Substitutions in a nanobody designed against a bacterial YbjN domain-containing protein

Target sequence: MRTTQDIENYLTQLGADYKVIKEGLWMVNLKDVDIDNLVISYVPPLVVFRINLMPVPEKRREEFFKRLLELNAMEMIHGAYGLEGDKIVLIDTLQVENLDLNEIQASIEALYFAVSHHFQELTAYLK

Starting nanobody, numbered sequentially along the chain: EVQLVESGGGLVQPGGSLRLSCAASGRTDSIVGMGWFRQAPGKGRELVASISLVLAYTYYPDSVEGRFTISRDNAKRMVYLQMNSLRAEDTAVYYCAARSVYRPVGEYDYWGQGTQVTVSS

The two are predicted to dock like this:
């Protein structure tokens, strides 16, 4: 069973640029990504990785949401796009039990990749 | 498709140093990690260094830790292996490898052709 200290030790081992906001809540700075930081939450039995990506567009919403569903199905390695109120988020969840360094690394890399590749296409809908 | 080209191999005396370079070209946008492997005659290929291109995480096996350093220059699409305090057992062909985001951590999709490193008097 992993603790908040275990998660924090993993982030340190990975060389993540993180801040402890409070126990069980970390903010990871992802360089070269010009959006909100990655937030990691310890919420047993889960660890939740979350990026606030963008607001919901005012125009072409049907096309936009269809595109998000297509990206979820075809291009997401870990995690998925989601809707939280009027914001689009990226979320990945891992189980606390037996969580290892590689799983955290894979989640961060996949979310970074998704933002890096999808951000320009998705934010074009805001114009 | 990603192409990897190693350079910097050669002959060096024990205790000496070499710096290997790996130039990556092609569609590198999905590459999230890189590593250096080596293969001595009659032996299997072994990892000697790896680096995450997303995080600052590097890994080294015990046989080279403290002697080898992997580093990167993303602007030039280059990854380097600095090898210090070289020993005869470091003699091998060294390969650069790249891991796409589609592969599990520790598995590599793309390989260079290799560069020979020989440590002898």
């Amino acid at each position: 069973m992993r603790t908040t200290q275990d998660i924090e030790n993993y982030l340190t081992q990975l060389g993540a640029d993180y801040k402890v906001i409070k126990e069980g809540l970390w903010m990871v700075n992802l360089k070269d990504v010009d959006i909100d930081n990655l937030v990691i939450s310890y919420v047993p039995p889960l660890v939740v990785f979350r990026i606030n990506l963008m607001p919901v567009p005012e125009k072409r919403r049907e096309e936009f949401f269809k595109r998000l569903l297509e990206l979820n199905a075809m291009e997401m390695i870990h995690g998925a796009y989601g809707l939280e109120g009027d914001k689009i988020v990226l979320i990945d969840t891992l189980q606390v039990e037996n969580l290892d360094l590689n799983e955290i690394q894979a989640s961060i890399e996949a979310l970074y990749f998704a933002v890096s590749h999808h951000f320009q296409e998705l934010t074009a809908y805001l114009k | 498709e990603v192409q990897l080209v190693e350079s910097g191999g050669g002959l060096v005396q024990p205790g000496g140093s070499l710096r290997l370079s790996c130039a990556a070209s092609g569609r590198t946008d999905s590459i999230v990690g890189m590593g250096w492997f080596r293969q001595a005659p009659g032996k299997g290929r072994e990892l000697v260094a790896s680096i995450s291109l997303v995080l600052a995480y590097t890994y080294y096996p015990d046989s080279v830790e403290g002697r080898f350093t992997i580093s990167r220059d993303n602007a030039k699409r280059m990854v380097y292996l600095q090898m210090n305090s070289l020993r005869a057992e470091d003699t091998a062909v060294y390969y650069c490898a790249a891991r796409s985001v589609y592969r599990p951590v520790g598995e590599y999709d793309y390989w260079g052709q290799g560069t020979q490193v020989t440590v002898s008097s």

All structures and changes in binding described here were computational predictions, and none was checked by experiment.

1. Ser52→Asp + Tyr57→Ser was predicted to be damaging relative to the starting design, the first baseline. In the binder's CDR2, Ser52 had formed a hydrogen bond with target Glu109, while Tyr57 had rested against target Gln13, Leu14 and Leu101. The mutant could not be placed reliably, so its contacts were unknown. Aspartate may have been repelled by Glu109, and serine was probably too small to cover the leucines, but the two effects could not be separated. The baseline was retained.

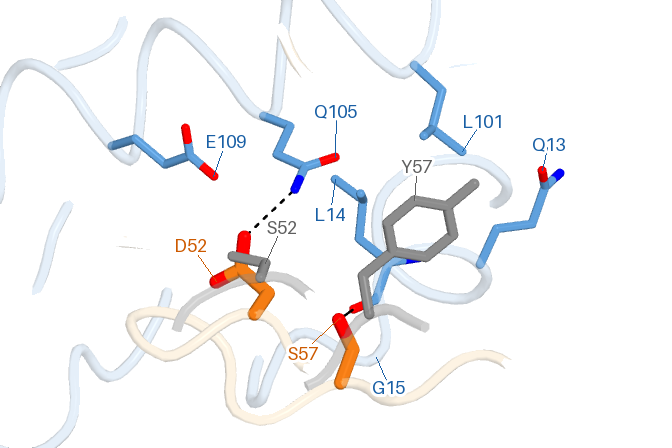
Ser52→Asp + Tyr57→Ser near target Leu14, Leu101 and Glu109, with old side chains in gray, new ones in orange and target residues in blue. These views use one predicted model apiece and draw its polar contacts as dashes; a bond that most other predictions lack is treated as absent in the text.

2. Val32→Arg + Val101→Ile was predicted to be severely damaging and was dropped. Val32 in CDR1 had lain against target Glu109, and Val101 in CDR3 against target Ile77, Ala110 and Phe113. No dependable model of the mutant complex emerged. Although arginine could in principle pair with Glu109, both substitutions added bulk where a compact valine had met the target, and either might have crowded the interface.

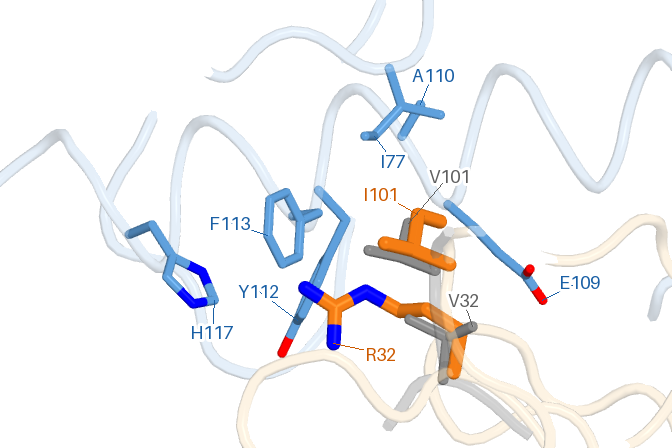
Val32→Arg + Val101→Ile with target Ile77, Glu109, Ala110 and Phe113.

3. For Asp29→Leu + Val32→Glu + Leu55→Asn, the prediction was strongly damaging, and the baseline stood. Asp29 in CDR1 had been hydrogen-bonded to target His117, and Leu55 in CDR2 had contacted target Leu14, Ala16, Gln105 and Ile108. The mutant's position on the target was uncertain. Plausible costs included the loss of a polar partner for His117, a new negative charge beside Glu109, and an amide facing a largely hydrophobic patch. None was tested alone.

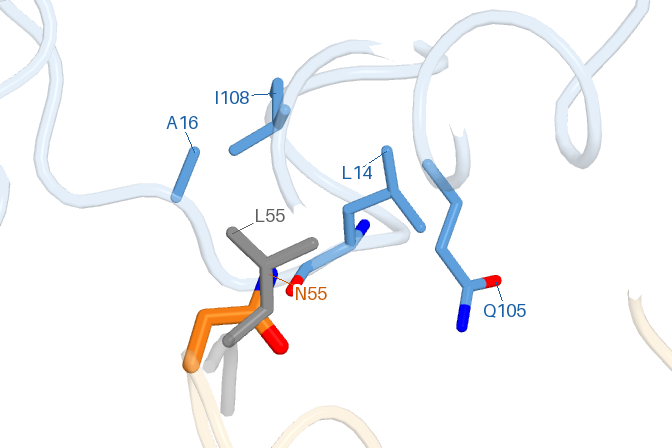
Leu55→Asn near target Leu14, Ala16, Gln105 and Ile108, with the mutant laid onto the earlier design's pose.

4. Ser30→Arg + Tyr102→Leu was predicted to be tolerated, performing about as well as the baseline. Arg30 in CDR1 kept the contact that serine had made with target Phe113 and added a salt bridge to target Glu75. In CDR3, Leu102 leaned on Glu75, whereas the tyrosine had leaned on target Ile77, and the neighboring Val101 lost its contacts with Ile77 and Ala110. The new charge pair may have been offset by poorer hydrophobic packing. The mutant was not carried forward.

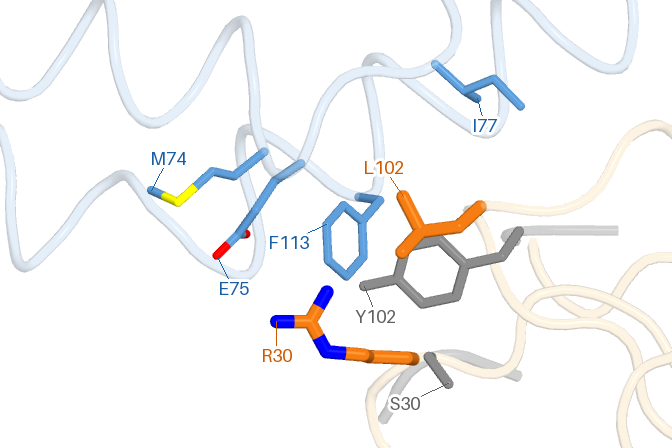
Ser30→Arg + Tyr102→Leu with target Met74, Glu75, Ile77 and Phe113.

5. The single substitution Val54→Leu was predicted to be highly damaging and was rejected. Val54 in CDR2 had sat against Glu109 and Tyr112 on a target helix, and with leucine there the complex could not be modelled with confidence. Leucine is similarly hydrophobic, but it is longer and branches farther from the backbone. The result therefore suggested that this position depended on side-chain shape as well as nonpolar character.

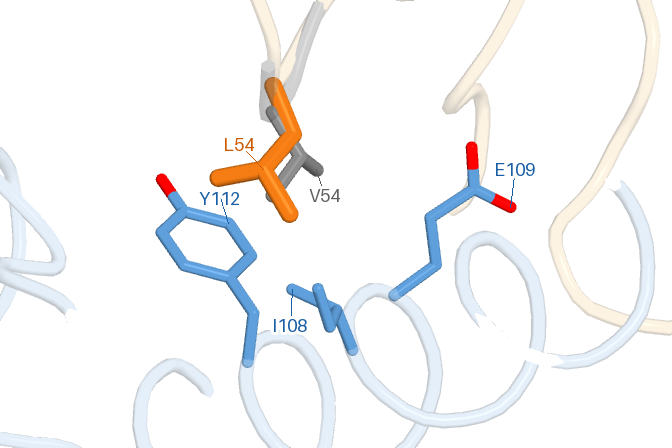
Val54→Leu beside target Ile108, Glu109 and Tyr112.

6. Asp29→Ser + Val54→Asn was predicted to be very damaging, leaving the baseline unchanged. The mutant had no well-defined placement. Serine might have been too short to preserve the hydrogen bond from Asp29 to target His117. Asparagine introduced a polar group where valine had met target Glu109 and Tyr112 and, like leucine, it lacked valine's branch at the β-carbon. This was consistent with a shape requirement at position 54, although the substitution at 29 could also have contributed.

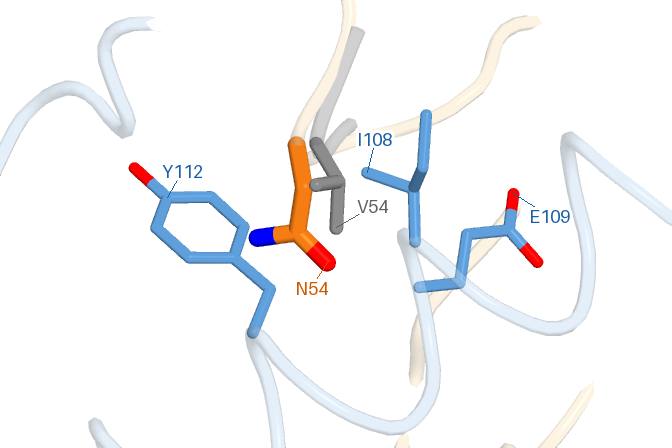
Val54→Asn beside target Ile108, Glu109 and Tyr112.

7. Ala56→Pro was predicted to be advantageous and became the new baseline. Ala56 in CDR2 had only grazed target Leu14 and Gly15, whereas proline settled against Gly15. Elsewhere in the binder, Tyr57 gained a contact with target Gln105, Asp29 gained a backbone hydrogen bond to His117, and Val101 lost contact with Ile77. Glycine has no side chain, which probably left room for the proline ring to approach the target loop. Proline may also have steadied CDR2 between the hydrophobic contacts of Leu55 and Tyr57.

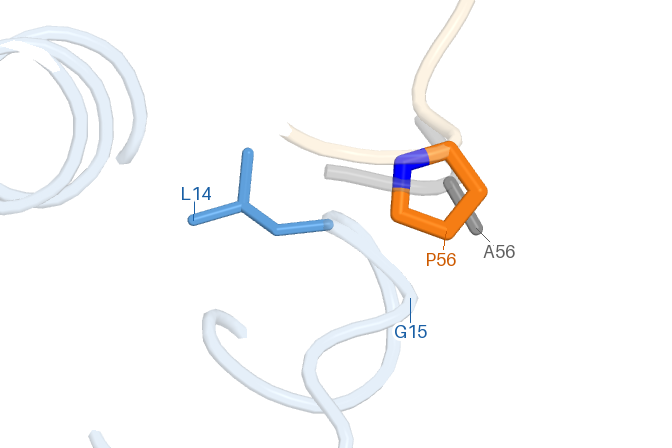
Ala56→Pro next to target Leu14 and Gly15.

8. Tyr102→Phe + Val105→Thr, both in CDR3, was predicted to be damaging and was not kept. In the baseline, Tyr102 had contacted target Glu75 and Ile77; phenylalanine kept Glu75 but exchanged Ile77 for Phe113. Val105 had covered target Asn102, Gln105 and Ala106, while threonine retained only Ala106 and formed a hydrogen bond to target His78. That bond may not have repaid the lost packing, but the cost could not be assigned to either substitution.

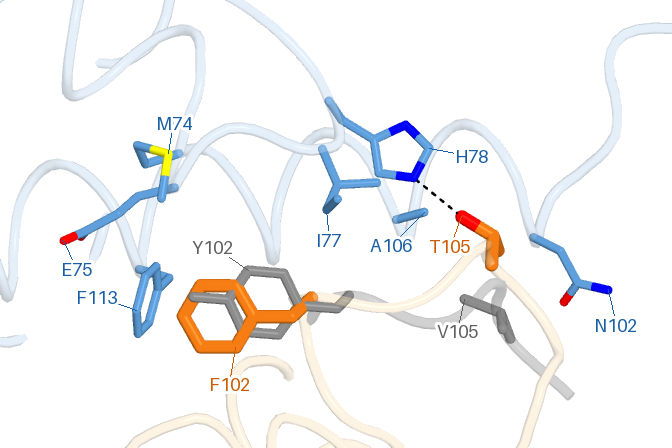
Tyr102→Phe + Val105→Thr with target Glu75, Ile77, His78, Asn102, Ala106 and Phe113.

9. Combining Ser52→Thr + Leu55→Phe + Tyr102→Ile was predicted to be severely damaging, and the Pro56 baseline remained. No trustworthy arrangement of the complex was obtained. Threonine retained a hydroxyl, but its extra methyl group might have disturbed the hydrogen bond to target Glu109. Phenylalanine may have been too large for the space that Leu55 occupied among target Leu14, Ala16 and Ile108. Isoleucine replaced the ring that had met Glu75 and Ile77, with an unknown share in the result.

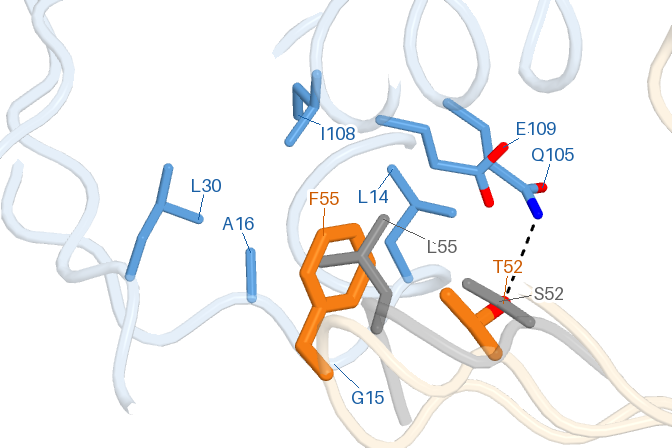
Ser52→Thr + Leu55→Phe near target Leu14, Ala16, Ile108 and Glu109.

10. Ile31→Val + Val101→Pro + Tyr102→Asn was predicted to be advantageous, and all three substitutions entered the baseline. Neither residue at position 31 in CDR1 made a persistent target contact. Pro101 preserved valine's contacts with target Ala110 and Phe113, and the binder's Asn102 kept Ile77 while giving up Glu75. Phe113 was now contacted by binder Val32 in place of Ser30. These modest shifts did not clearly explain the gain. Proline may have restrained CDR3 while keeping a compact nonpolar surface, but this mutant did not isolate its effect.

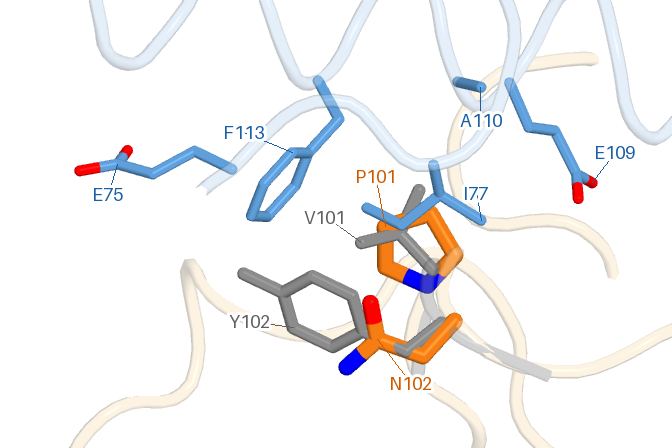
Val101→Pro + Tyr102→Asn with target Glu75, Ile77, Ala110 and Phe113.

11. The CDR3 pair Pro104→Lys + Gly106→Asp was predicted to be advantageous and was adopted as the baseline. Neither original residue had held a lasting contact with the target. Lys104 only brushed target Ala106, Asp106 made no stable contact, and the binder's Asn102 loosened from Ile77. Direct contacts thus did not account for the improvement. Lysine might have complemented the nearby acidic target residues Asp100 and Glu103, although no salt bridge was seen, or the pair might have altered the loop's preferred shape.

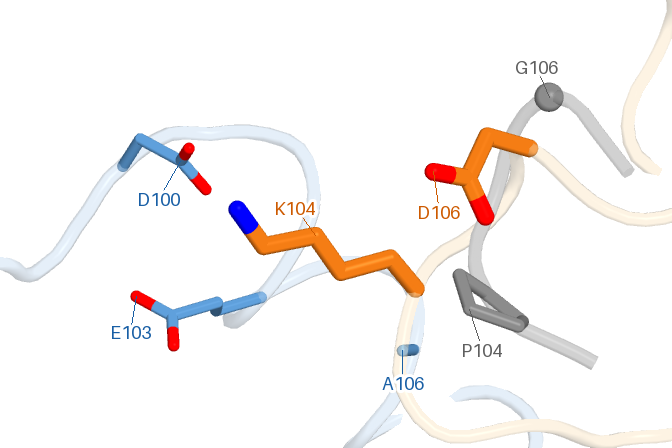
Pro104→Lys + Gly106→Asp near target Asp100, Glu103 and Ala106.

12. Restoring the binder's original residue with Asn102→Tyr was predicted to be damaging, so asparagine stayed. It had made only glancing contact with target Ile77, His78 and Ala106, whereas tyrosine packed against Ile77. The firmer contact therefore did not explain the outcome. Because this substitution was made alone, it showed that asparagine was preferred to tyrosine in this background, perhaps because the smaller side chain better suited the altered CDR3 loop.

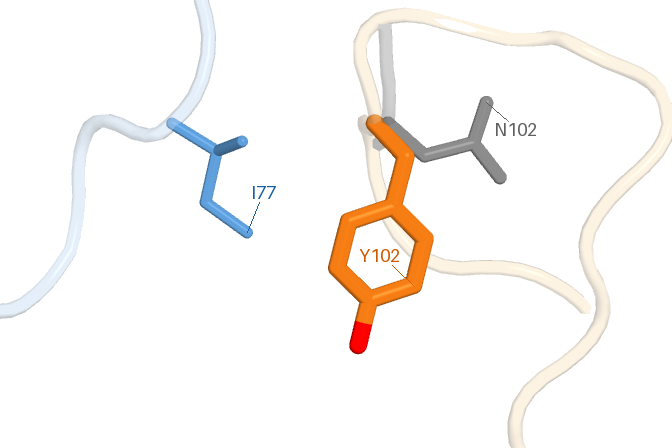
Asn102→Tyr beside target Ile77.

13. Asp29→Gln + Val54→Ile + Val105→Asn was predicted to be damaging and was set aside. Gln29 maintained the backbone hydrogen bond to target His117. Ile54 kept valine's contacts with Glu109 and Tyr112, suggesting that a β-branched residue fitted more readily than leucine or asparagine had. Asn105 still lay against target Asn102 and formed hydrogen bonds to that residue's backbone and to Gln105, but it lost Ala106. As with threonine, a polar residue at 105 accompanied a poorer prediction, possibly because burying polar groups carries a cost, although neither was tested alone.

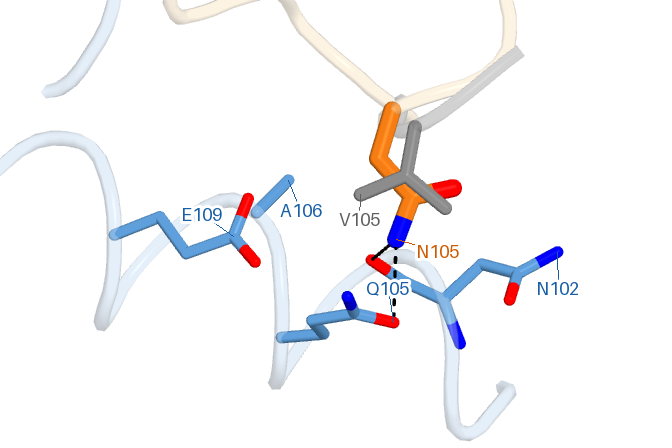
Val105→Asn with target Asn102, Gln105, Ala106 and Glu109.

14. Val105→Pro was predicted to be tolerated, with little difference from the baseline. Proline maintained the packing against target Asn102 and Gln105 but no longer reached Ala106. That contact was apparently dispensable here, which suggested that a compact nonpolar side chain mattered more than contact with Ala106 itself. With no clear gain, valine was retained.

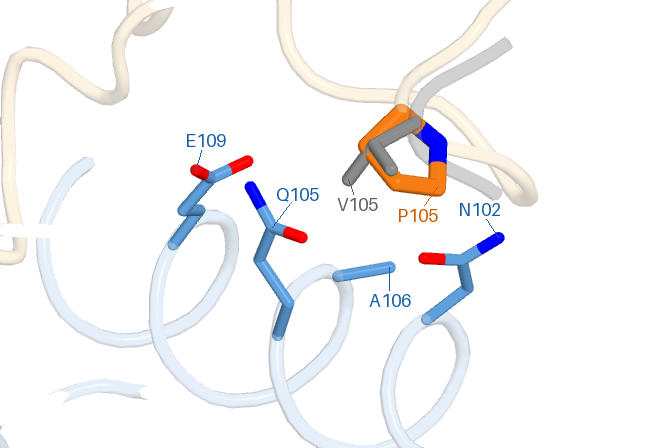
Val105→Pro with target Asn102, Gln105, Ala106 and Glu109.

15. Pro101→Val + Asn102→Tyr + Lys104→Arg was predicted to be damaging, and the baseline was kept. Val101 contacted target Ala110 and Phe113 as proline had, Tyr102 again rested on Ile77, and Arg104 lost lysine's slight touch on Ala106. In CDR1, Asp29 lost its backbone hydrogen bond to His117, and Ser30 replaced Val32 against Phe113, suggesting that changes in CDR3 affected how the neighboring loop sat. Tyr102 had already been unfavorable alone, so the result did not establish a cost for the other two substitutions.

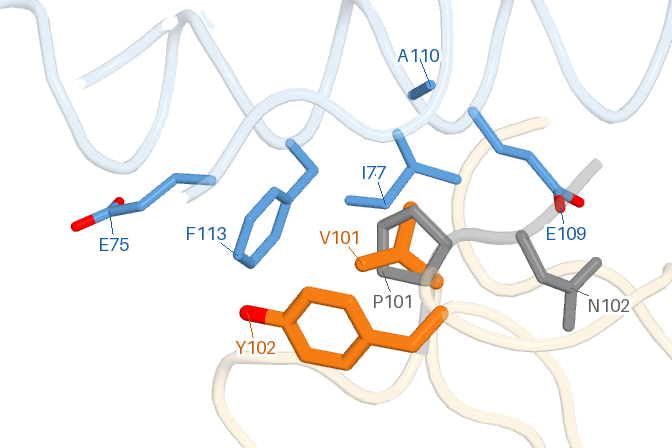
Pro101→Val + Asn102→Tyr with target Glu75, Ile77, Ala110 and Phe113.

The best design overall was mutant 11, which carried Ile31→Val + Ala56→Pro + Val101→Pro + Tyr102→Asn + Pro104→Lys + Gly106→Asp. It was predicted to be far better than the starting nanobody, and its interface was modelled with confidence.

Final sequence: EVQLVESGGGLVQPGGSLRLSCAASGRTDSVVGMGWFRQAPGKGRELVASISLVLPYTYYPDSVEGRFTISRDNAKRMVYLQMNSLRAEDTAVYYCAARSPNRKVDEYDYWGQGTQVTVSS

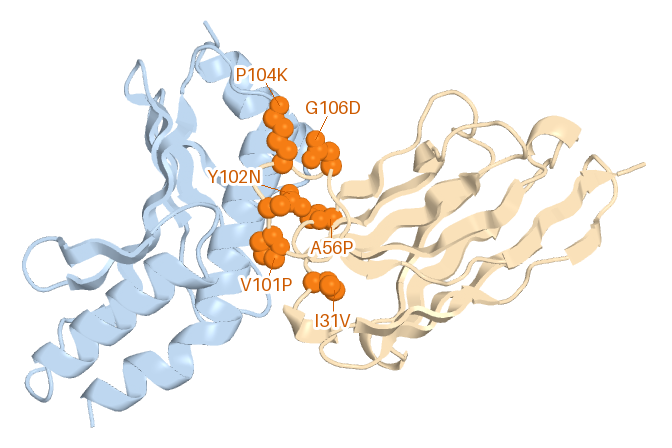
The whole final complex, with the target in pale blue, the binder in pale orange and the side chains that differ from the start as orange spheres.

Taken together, the predictions favored a binder that surrounded target Glu109 with a small hydrogen-bonding residue at 52 (Ser), a salt-bridge partner at 99 (Arg, never varied) and compact valines at 32 and 54. In CDR2 they favored an aliphatic Leu55 against target Leu14, Ala16 and Ile108, Pro56 against Gly15, and an aromatic Tyr57 across Gln13, Leu14, Leu101 and Gln105. In CDR3 they favored small nonpolar residues, with Pro101 on target Ala110 and Phe113, and valine or proline at 105 on target Asn102 and Gln105. Binder Asp29 and Arg103 completed the interface through backbone hydrogen bonds with target His117 and His78, respectively. Asparagine at 102 and the Lys104 and Asp106 pair were preferred despite making little direct contact.

The clearest substitutions to avoid, each predicted to be damaging alone, were leucine at 54 and tyrosine at 102 in the final CDR3 loop. Evidence from combined mutants also argued, less firmly, against acidic residues beside Glu109, added bulk at 32, 52, 55 or 101, and polar replacements at 54, 55, 57 or 105. On this target, the predictions favored close-fitting side chains, and an added hydrogen bond or salt bridge did not guarantee a gain.